# Side-chain swaps in an antibody designed against chorismate mutase

The target was a bacterial chorismate mutase: MTEENPLLALRDKISALDEKLLALLAERRGLAVEVGKAKLASHRPVRDIDRERDLLERLMTIGKRHNLDAHYITRLFQLIIEDSVLTSKPCCSSI

The starting binder was an antibody Fv: VH: QVQLLESGAELARPGASVKLSCKASGYTFTEYSIQWVRQRPGQGLEWIGAINPYDGDTRYSQKFKGKATLTADTSSSTASMQLSSLASEDSAVYYCARIYFEYDYWGQGTSVTVSS VL: DIQMTQSPSSLSASLGGKVTITCKANQDILVFLAWYQHKPGKGPRLLIYYASILQSGISSRFSGSGSGRDYSFSISNLEPEDAATYYCLQLFKRHLTFGGGTKLEIK

Predicted structure:
């Protein structure tokens, strides 16, 4: 009746975090859609690579404080940012 | 497809000014900054500065402050660099470039020759 | 401005060999570093961005690594077309700085 298998407990904790991570990514994607609508309404360009670079610099700084590898953060957020750019473009969405 | 087409070769006298142009096509001009780079004969690549065409924000290498002036005209999708007070050390090939992750594109280079 | 120290300034190597080029920044640049190949009469060609990501269409014989202030670039199984000058470029905080360049000769 003891919890003598710490591996199973750790796997359960990771799975719970993965669900939270996916929920946060979904929320972030929803905000990207709203940003795209605001940009269209204000005639701003869909993509602003100077702001994207500023964001990546901030994220890598945050990642360093959390002992996350800069190469990992770069690869992860390249995927996330490209998804956000695609979902914020009016021509690629019927919404 | 993305192209950066630079203006033709320039021959100038010492003390004069020249204006180099870089016409962008194949993408939304206001989304990406334009970088300017030079290479003097027998020397390495040197960054001059960059301009954001959306808001006109400029960044310059300390070496080129007062030498180079960057502008952009969104109606013609053209970035320009004016070089002032030309001297022999300004003789070089000048590139414009769009640099962002895998989206890396360079103009063909413009030769500037300063001679008496 | 951030300073980049690239070493060596030149080197000569044999076909099929391996070379390594280094760049050191005078401050942390958080992997905001690219590697370029430059041949006479052509514009610079991007090989690697963000220190380690290989550009599409570039041979896997090219590789990059490093973080913080210290970065490395390697070419394995050298071919005649690899004769060129190679540059690191830091892109941190919207200011760019090239390394001094490394001229590679294939003997």
């Amino acid at each position: 009746m003891t919890e003598e298998n710490p591996l199973l407990a750790l796997r359960d904790k990771i799975s719970a975090l993965d669900e939270k991570l996916l929920a946060l990514l979904a929320e972030r994607r929803g905000l990207a859609v709203e940003v795209g609508k605001a940009k269209l309404a204000s005639h701003r360009p869909v993509r602003d690579i100077d702001r994207e670079r500023d964001l990546l610099e901030r994220l890598m700084t945050i990642g360093k404080r959390h002992n996350l590898d800069a190469h990992y953060i770069t690869r992860l957020f390249q995927l996330i940012i490209e998804d956000s750019v695609l979902t914020s473009k009016p021509c690629c969405s019927s919404i | 497809q993305v192209q950066l087409l630079e203006s033709g070769a320039e021959l100038a006298r010492p003390g004069a000014s020249v204006k180099l142009s870089c016409k962008a096509s194949g993408y939304t001009f206001t989304e990406y900054s334009i970088q300017w780079v030079r290479q003097r004969p027998g020397q390495g690549l040197e960054w001059i500065g960059a301009i954001n065409p959306y808001d006109g924000d400029t960044r310059y290498s300390q070496k080129f402050k007062g030498k180079a002036t960057l502008t952009a005209d969104t109606s013609s999708s053209t970035a320009s660099m004016q070089l002032s007070s030309l001297a022999s050390e300004d003789s070089a090939v000048y590139y414009c470039a769009r640099i962002y992750f895998e989206y890396d594109y360079w103009g063909q280079g413009t030769s500037v020759t300063v001679s008496s | 401005d951030i300073q980049m120290t690239q070493s060596p300034s030149s080197l000569s190597a044999s076909l099929g060999g391996k070379v390594t080029i280094t760049c050191k920044a005078n401050q942390d640049i958080l992997v905001f570093l690219a590697w370029y190949q430059h041949k006479p009469g052509k514009g610079p060609r991007l090989l690697i961005y963000y220190a380690s990501i290989l550009q599409s269409g570039i041979s896997s014989r090219f590789s990059g690594s490093g973080s913080g202030r210290d970065y490395s670039f390697s070419i394995s199984n050298l071919e005649p077309e690899d004769a060129a000058t190679y540059y690191c470029l830091q892109l941190f905080k919207r200011h760019l700085t090239f390394g001094g360049g490394t001229k590679l000769e294939i003997k």

The site was mostly helical, with a loop at R44 to D48. The antibody's heavy chain faced that loop and nearby I49, D50 and E52. Its light chain reached from acidic D50, D54 and E57 across hydrophobic L56, M60 and A70 to K64, H71 and T74.

Below, H: and L: mark heavy- and light-chain residues, target residues have no prefix, and numbering is sequential along each chain. All structures and binding changes were predicted by computer, with nothing measured in the lab. Each round modified the running best, initially the starting design.

## Round 1: H:E31Y and H:Y100W

The predicted effect of H:E31Y with H:Y100W on binding was severely detrimental. H:E31 had hydrogen-bonded to the target backbone at R47 and I49, while H:Y100 had rested against I49 and hydrogen-bonded to E52. The variant could not be placed reliably, and neither swap could be singled out. Both were dropped.

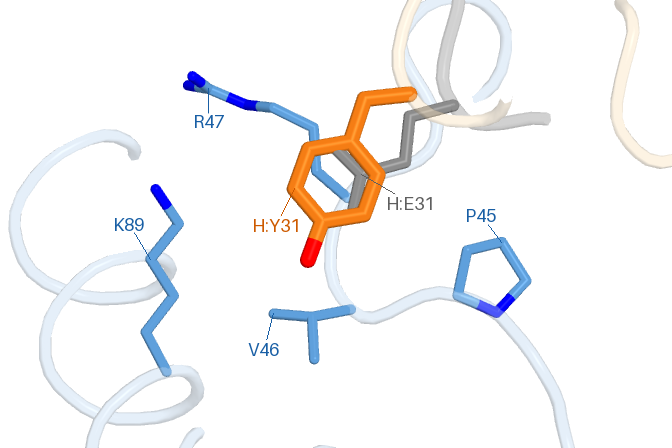
H:E31Y near P45, V46 and R47, with the old side chain gray, the new one orange and target residues blue. In every panel, a dashed line is a polar contact in that particular model; the text goes by what most predictions agree on, which may be fewer bonds.

## Round 2: L:V31Q

With L:V31Q applied, contact with the target was expected to weaken sharply. The valine had nestled against M60, A70 and H71. A longer, polar glutamine may have suited that partly hydrophobic spot poorly, though no dependable structure emerged to show it. The starting design stayed.

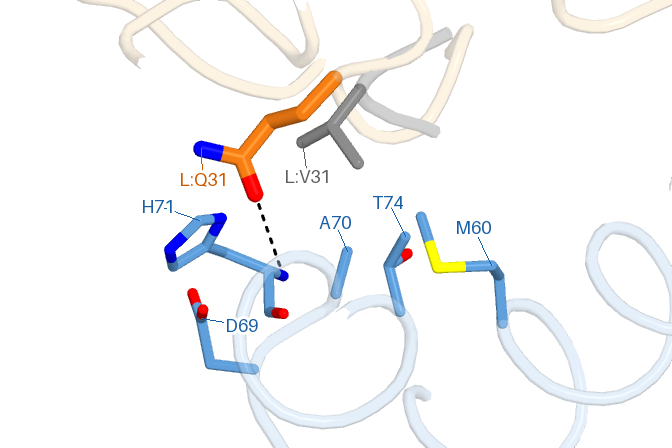
L:V31Q among M60, A70, H71 and T74.

## Round 3: L:L30F

Relative to the running best, L:L30F strengthened the modelled association. Leucine in this CDR-L1 position had touched only M60, whereas phenylalanine also reached K64, suggesting that a broad ring covered these long side chains better. Elsewhere, salt bridges formed from H:R59 to D50 and L:K93 to E57, while L:S52 lost its hydrogen bond to H71. The swap was carried forward.

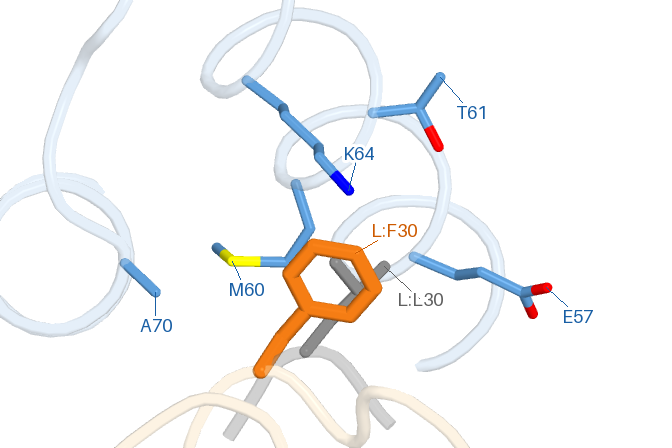
L:L30F beside M60, K64 and A70.

## Round 4: L:F32L

With L:F32L, predicted binding essentially stayed put. Phenylalanine had lain against L56 and M60, and the smaller leucine kept only M60. The ring's contact with L56 therefore seemed dispensable, but the swap was not adopted.

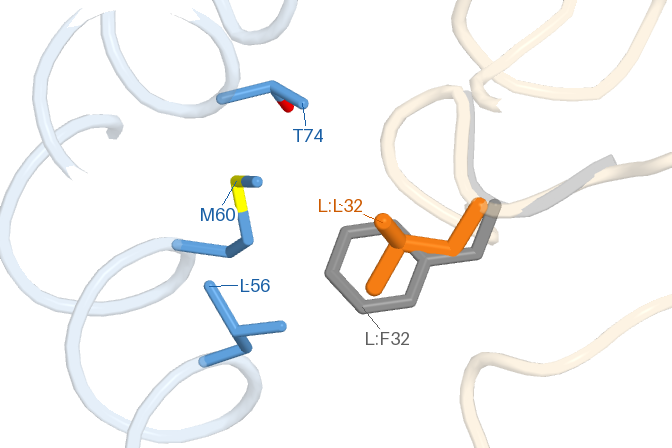
L:F32L near L56, M60 and T74.

## Round 5: H:Y100D and L:F92Y

For the modelled complex, H:Y100D with L:F92Y was a strongly affinity-reducing change. H:Y100 had contacted I49 and E52, and L:F92 had leaned on E57. Trading a ring for a negative charge near E52 was a plausible cause, but the variant's position was too uncertain to interpret and the swaps came together. Neither was kept.

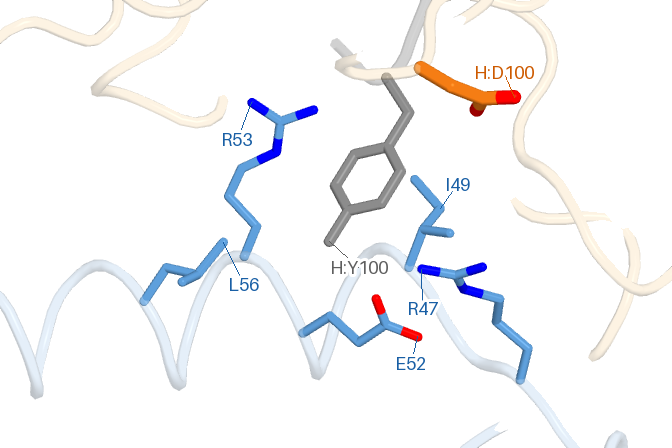
H:Y100D near I49, E52 and R53, with the variant laid onto the earlier design's pose.

## Round 6: L:F32Q

The computed effect of L:F32Q on binding was roughly neutral. Glutamine gave up the ring's contacts with L56 and M60 and hydrogen-bonded to T74. Meanwhile, L:F92 reached M60 and the H:I99 backbone bonded to R53, perhaps compensating. The running best kept its phenylalanine.

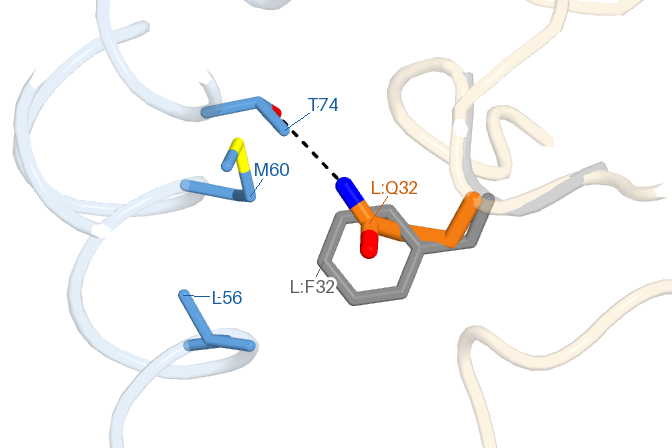
L:F32Q near L56, M60 and T74.

## Round 7: H:Y32W and L:Y50N

When H:Y32W and L:Y50N were applied, contact with the target was predicted to strengthen. In CDR-H1, tryptophan spanned R47 and I49, where the running best's tyrosine had touched only I49. In CDR-L2, asparagine exchanged tyrosine's packing against T74 for a hydrogen bond to Q78. The wider ring, the pairing of amides or both could have helped, and both swaps were carried forward.

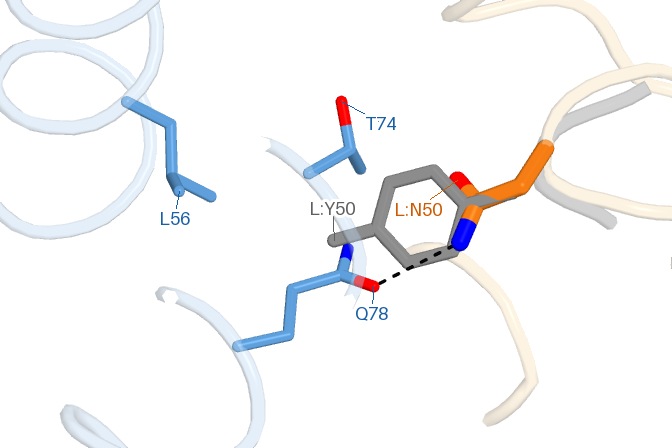
L:Y50N with L56, T74 and Q78.

## Round 8: L:H95S

Compared with the running best, L:H95S did not appreciably alter the predicted association. Neither histidine nor serine at this CDR-L3 position touched the target consistently, which probably explained the indifference despite some shifts in other contacts. The swap was set aside.

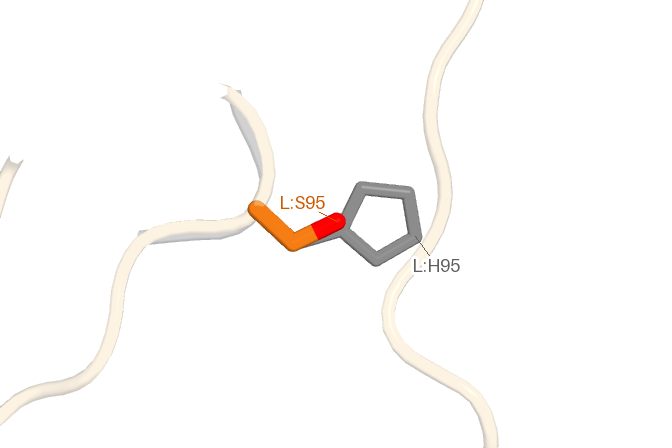
L:H95S, with no target residue close enough to draw.

## Round 9: H:F101W and H:Y103W

With H:F101W and H:Y103W in CDR-H3, predicted binding went down. H:W101 kept the contact with L56 and added T74 and Q78. H:W103 still touched E82 but lost tyrosine's hydrogen bond to it, and the L:F92 backbone let go of R53. The extra packing may not have repaid those lost bonds. The pair was discarded.

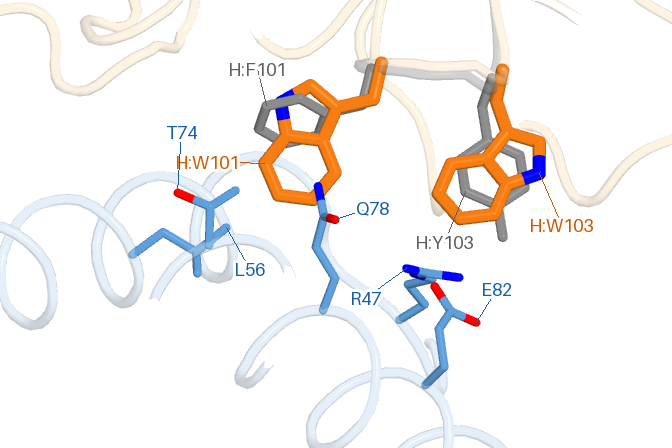
H:F101W and H:Y103W near L56, T74, Q78 and E82.

## Round 10: L:D28E

In the computed complex, L:D28E was an approximately affinity-neutral change. Aspartate and the longer glutamate both formed a salt bridge with K64, whose flexibility presumably accommodated either length. Aspartate stayed.

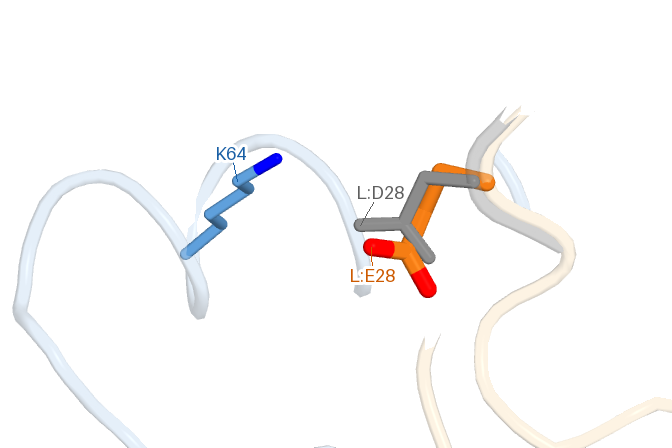
L:D28E beside K64.

## Round 11: H:N52S and L:D28G

The effect of H:N52S with L:D28G on predicted binding was detrimental. Serine preserved asparagine's hydrogen bond to D50, but glycine lost the salt bridge to K64, and the bridge from L:R94 to D50 also disappeared. Lost charge pairing was a likely reason, although neither swap was tested alone. Both were dropped.

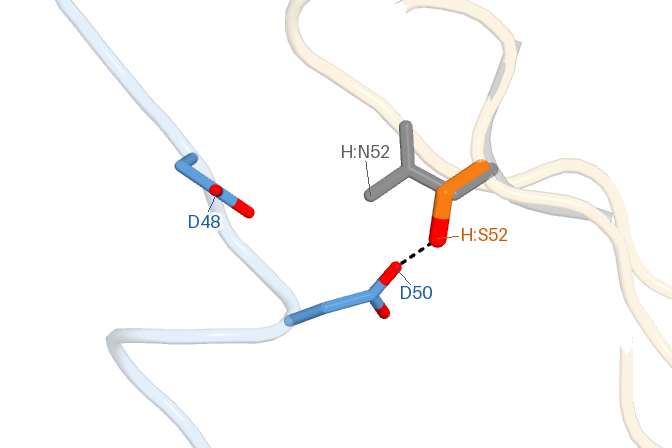
H:N52S beside D48 and D50.

## Round 12: H:Y100D

When H:Y100D was applied alone, the hold on the target was expected to weaken. Aspartate formed a salt bridge with R53 but surrendered tyrosine's packing against I49 and its hydrogen bond to E52. H:Y103 also lost its bond to E82. The new charge pair apparently could not replace these interactions, and tyrosine remained.

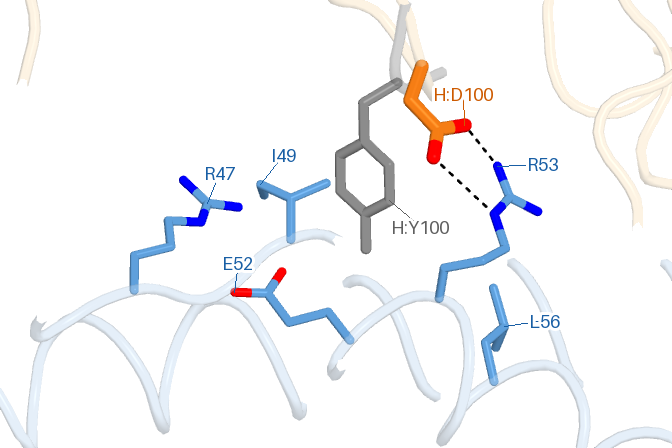
H:Y100D among I49, E52 and R53.

## Round 13: L:F92W

Against the running best, L:F92W left the modelled association about the same. Tryptophan retained E57 and reached M60, but the backbone hydrogen bond to R53 vanished, as did the salt bridge from neighbouring L:K93 to E57. Gains and losses may have cancelled, and the swap was not kept.

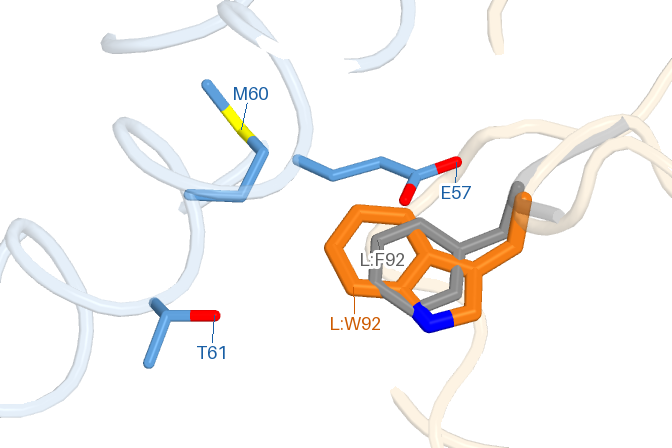
L:F92W near E57, M60 and T61.

## Round 14: L:S52V

Computed binding held roughly steady with L:S52V. Serine had only grazed H71, whereas the branched, nonpolar valine settled against it. That added contact seemed to matter little, and serine stayed.

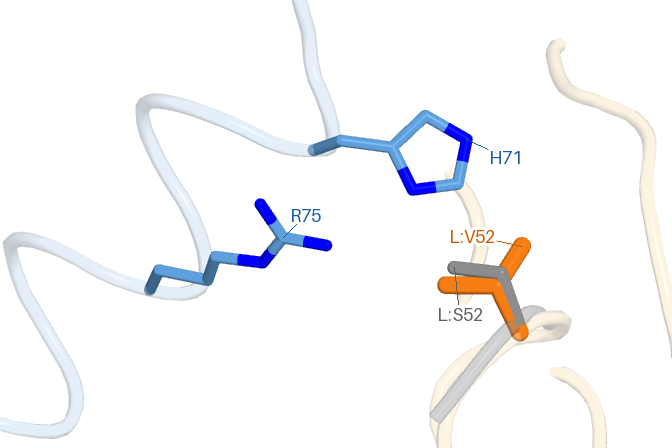
L:S52V beside H71 and R75.

## Round 15: L:L91E

For the binder on its target, L:L91E was predicted to be an affinity-enhancing change. Leucine in this CDR-L3 position had scarcely reached R53. Glutamate formed both a salt bridge and a backbone hydrogen bond with it, probably helping by giving the arginine an oppositely charged partner. R53 also exchanged its backbone bond with L:F92 for one with H:I99. The swap joined the running best.

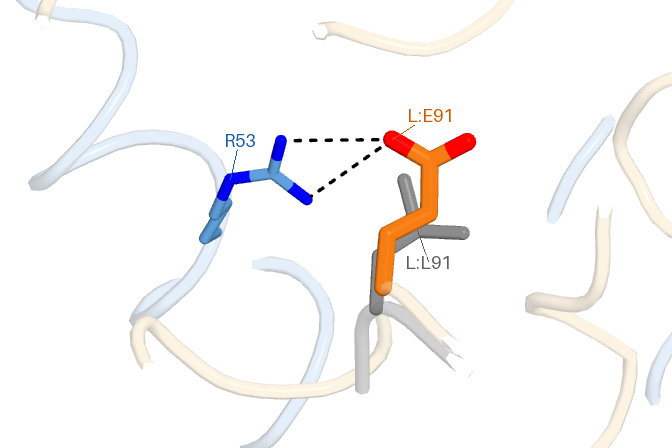
L:L91E beside R53.

## Round 16: H:S33G and H:Y100R

The modelled effect of H:S33G with H:Y100R on binding was highly detrimental. Glycine still hydrogen-bonded to D50, now through the backbone. Arginine left tyrosine's place against I49, E52 and R53 to form salt bridges with D50, D54 and E57. It may have competed with existing partners, since H:R59 lost its bridge to D50, but the contacts did not fully explain so large a drop. Neither swap was kept.

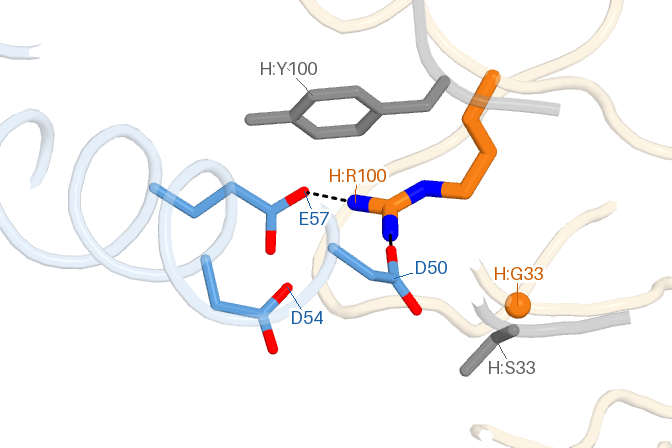
H:Y100R and H:S33G near D50, D54 and E57, with the old binder laid onto the new pose.

## What this target wanted

The overall best came from round 15 and carried L:L30F, H:Y32W, L:Y50N and L:L91E. Its predicted binding was far better than the start's, with moderate confidence in the interface.

Its sequence was: VH: QVQLLESGAELARPGASVKLSCKASGYTFTEWSIQWVRQRPGQGLEWIGAINPYDGDTRYSQKFKGKATLTADTSSSTASMQLSSLASEDSAVYYCARIYFEYDYWGQGTSVTVSS VL: DIQMTQSPSSLSASLGGKVTITCKANQDIFVFLAWYQHKPGKGPRLLIYNASILQSGISSRFSGSGSGRDYSFSISNLEPEDAATYYCLQEFKRHLTFGGGTKLEIK

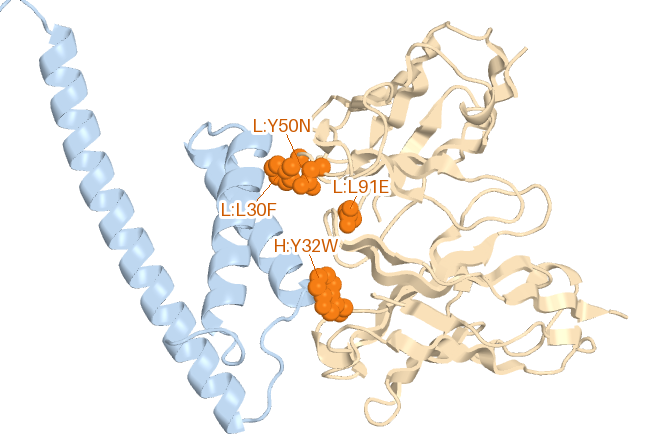
The final complex, with the target pale blue, the binder pale orange and side chains that differ from the start as orange spheres.

The predictions favored aromatic rings at L:F30, over M60 and K64, and at H:Y100, against I49 and E52, along with a compact nonpolar residue at L:V31. They also favored H:W32 and L:N50, tested only as a pair.

Among charges, they favored an acid at L:91 facing R53. The best model also kept an acid at L:28 for K64 and met D50, D54 and E57 with the basic H:R59, L:R94 and L:K93. Positions L:32, L:52 and L:95 tolerated the swaps tried, as L:92 did tryptophan.

The predictions argued against glutamine at L:31, tryptophans at both H:101 and H:103, and H:N52S combined with L:D28G. Every variant that replaced H:Y100 fared worse, even those that gained salt bridges, so the models favored adding contacts while leaving that tyrosine in place.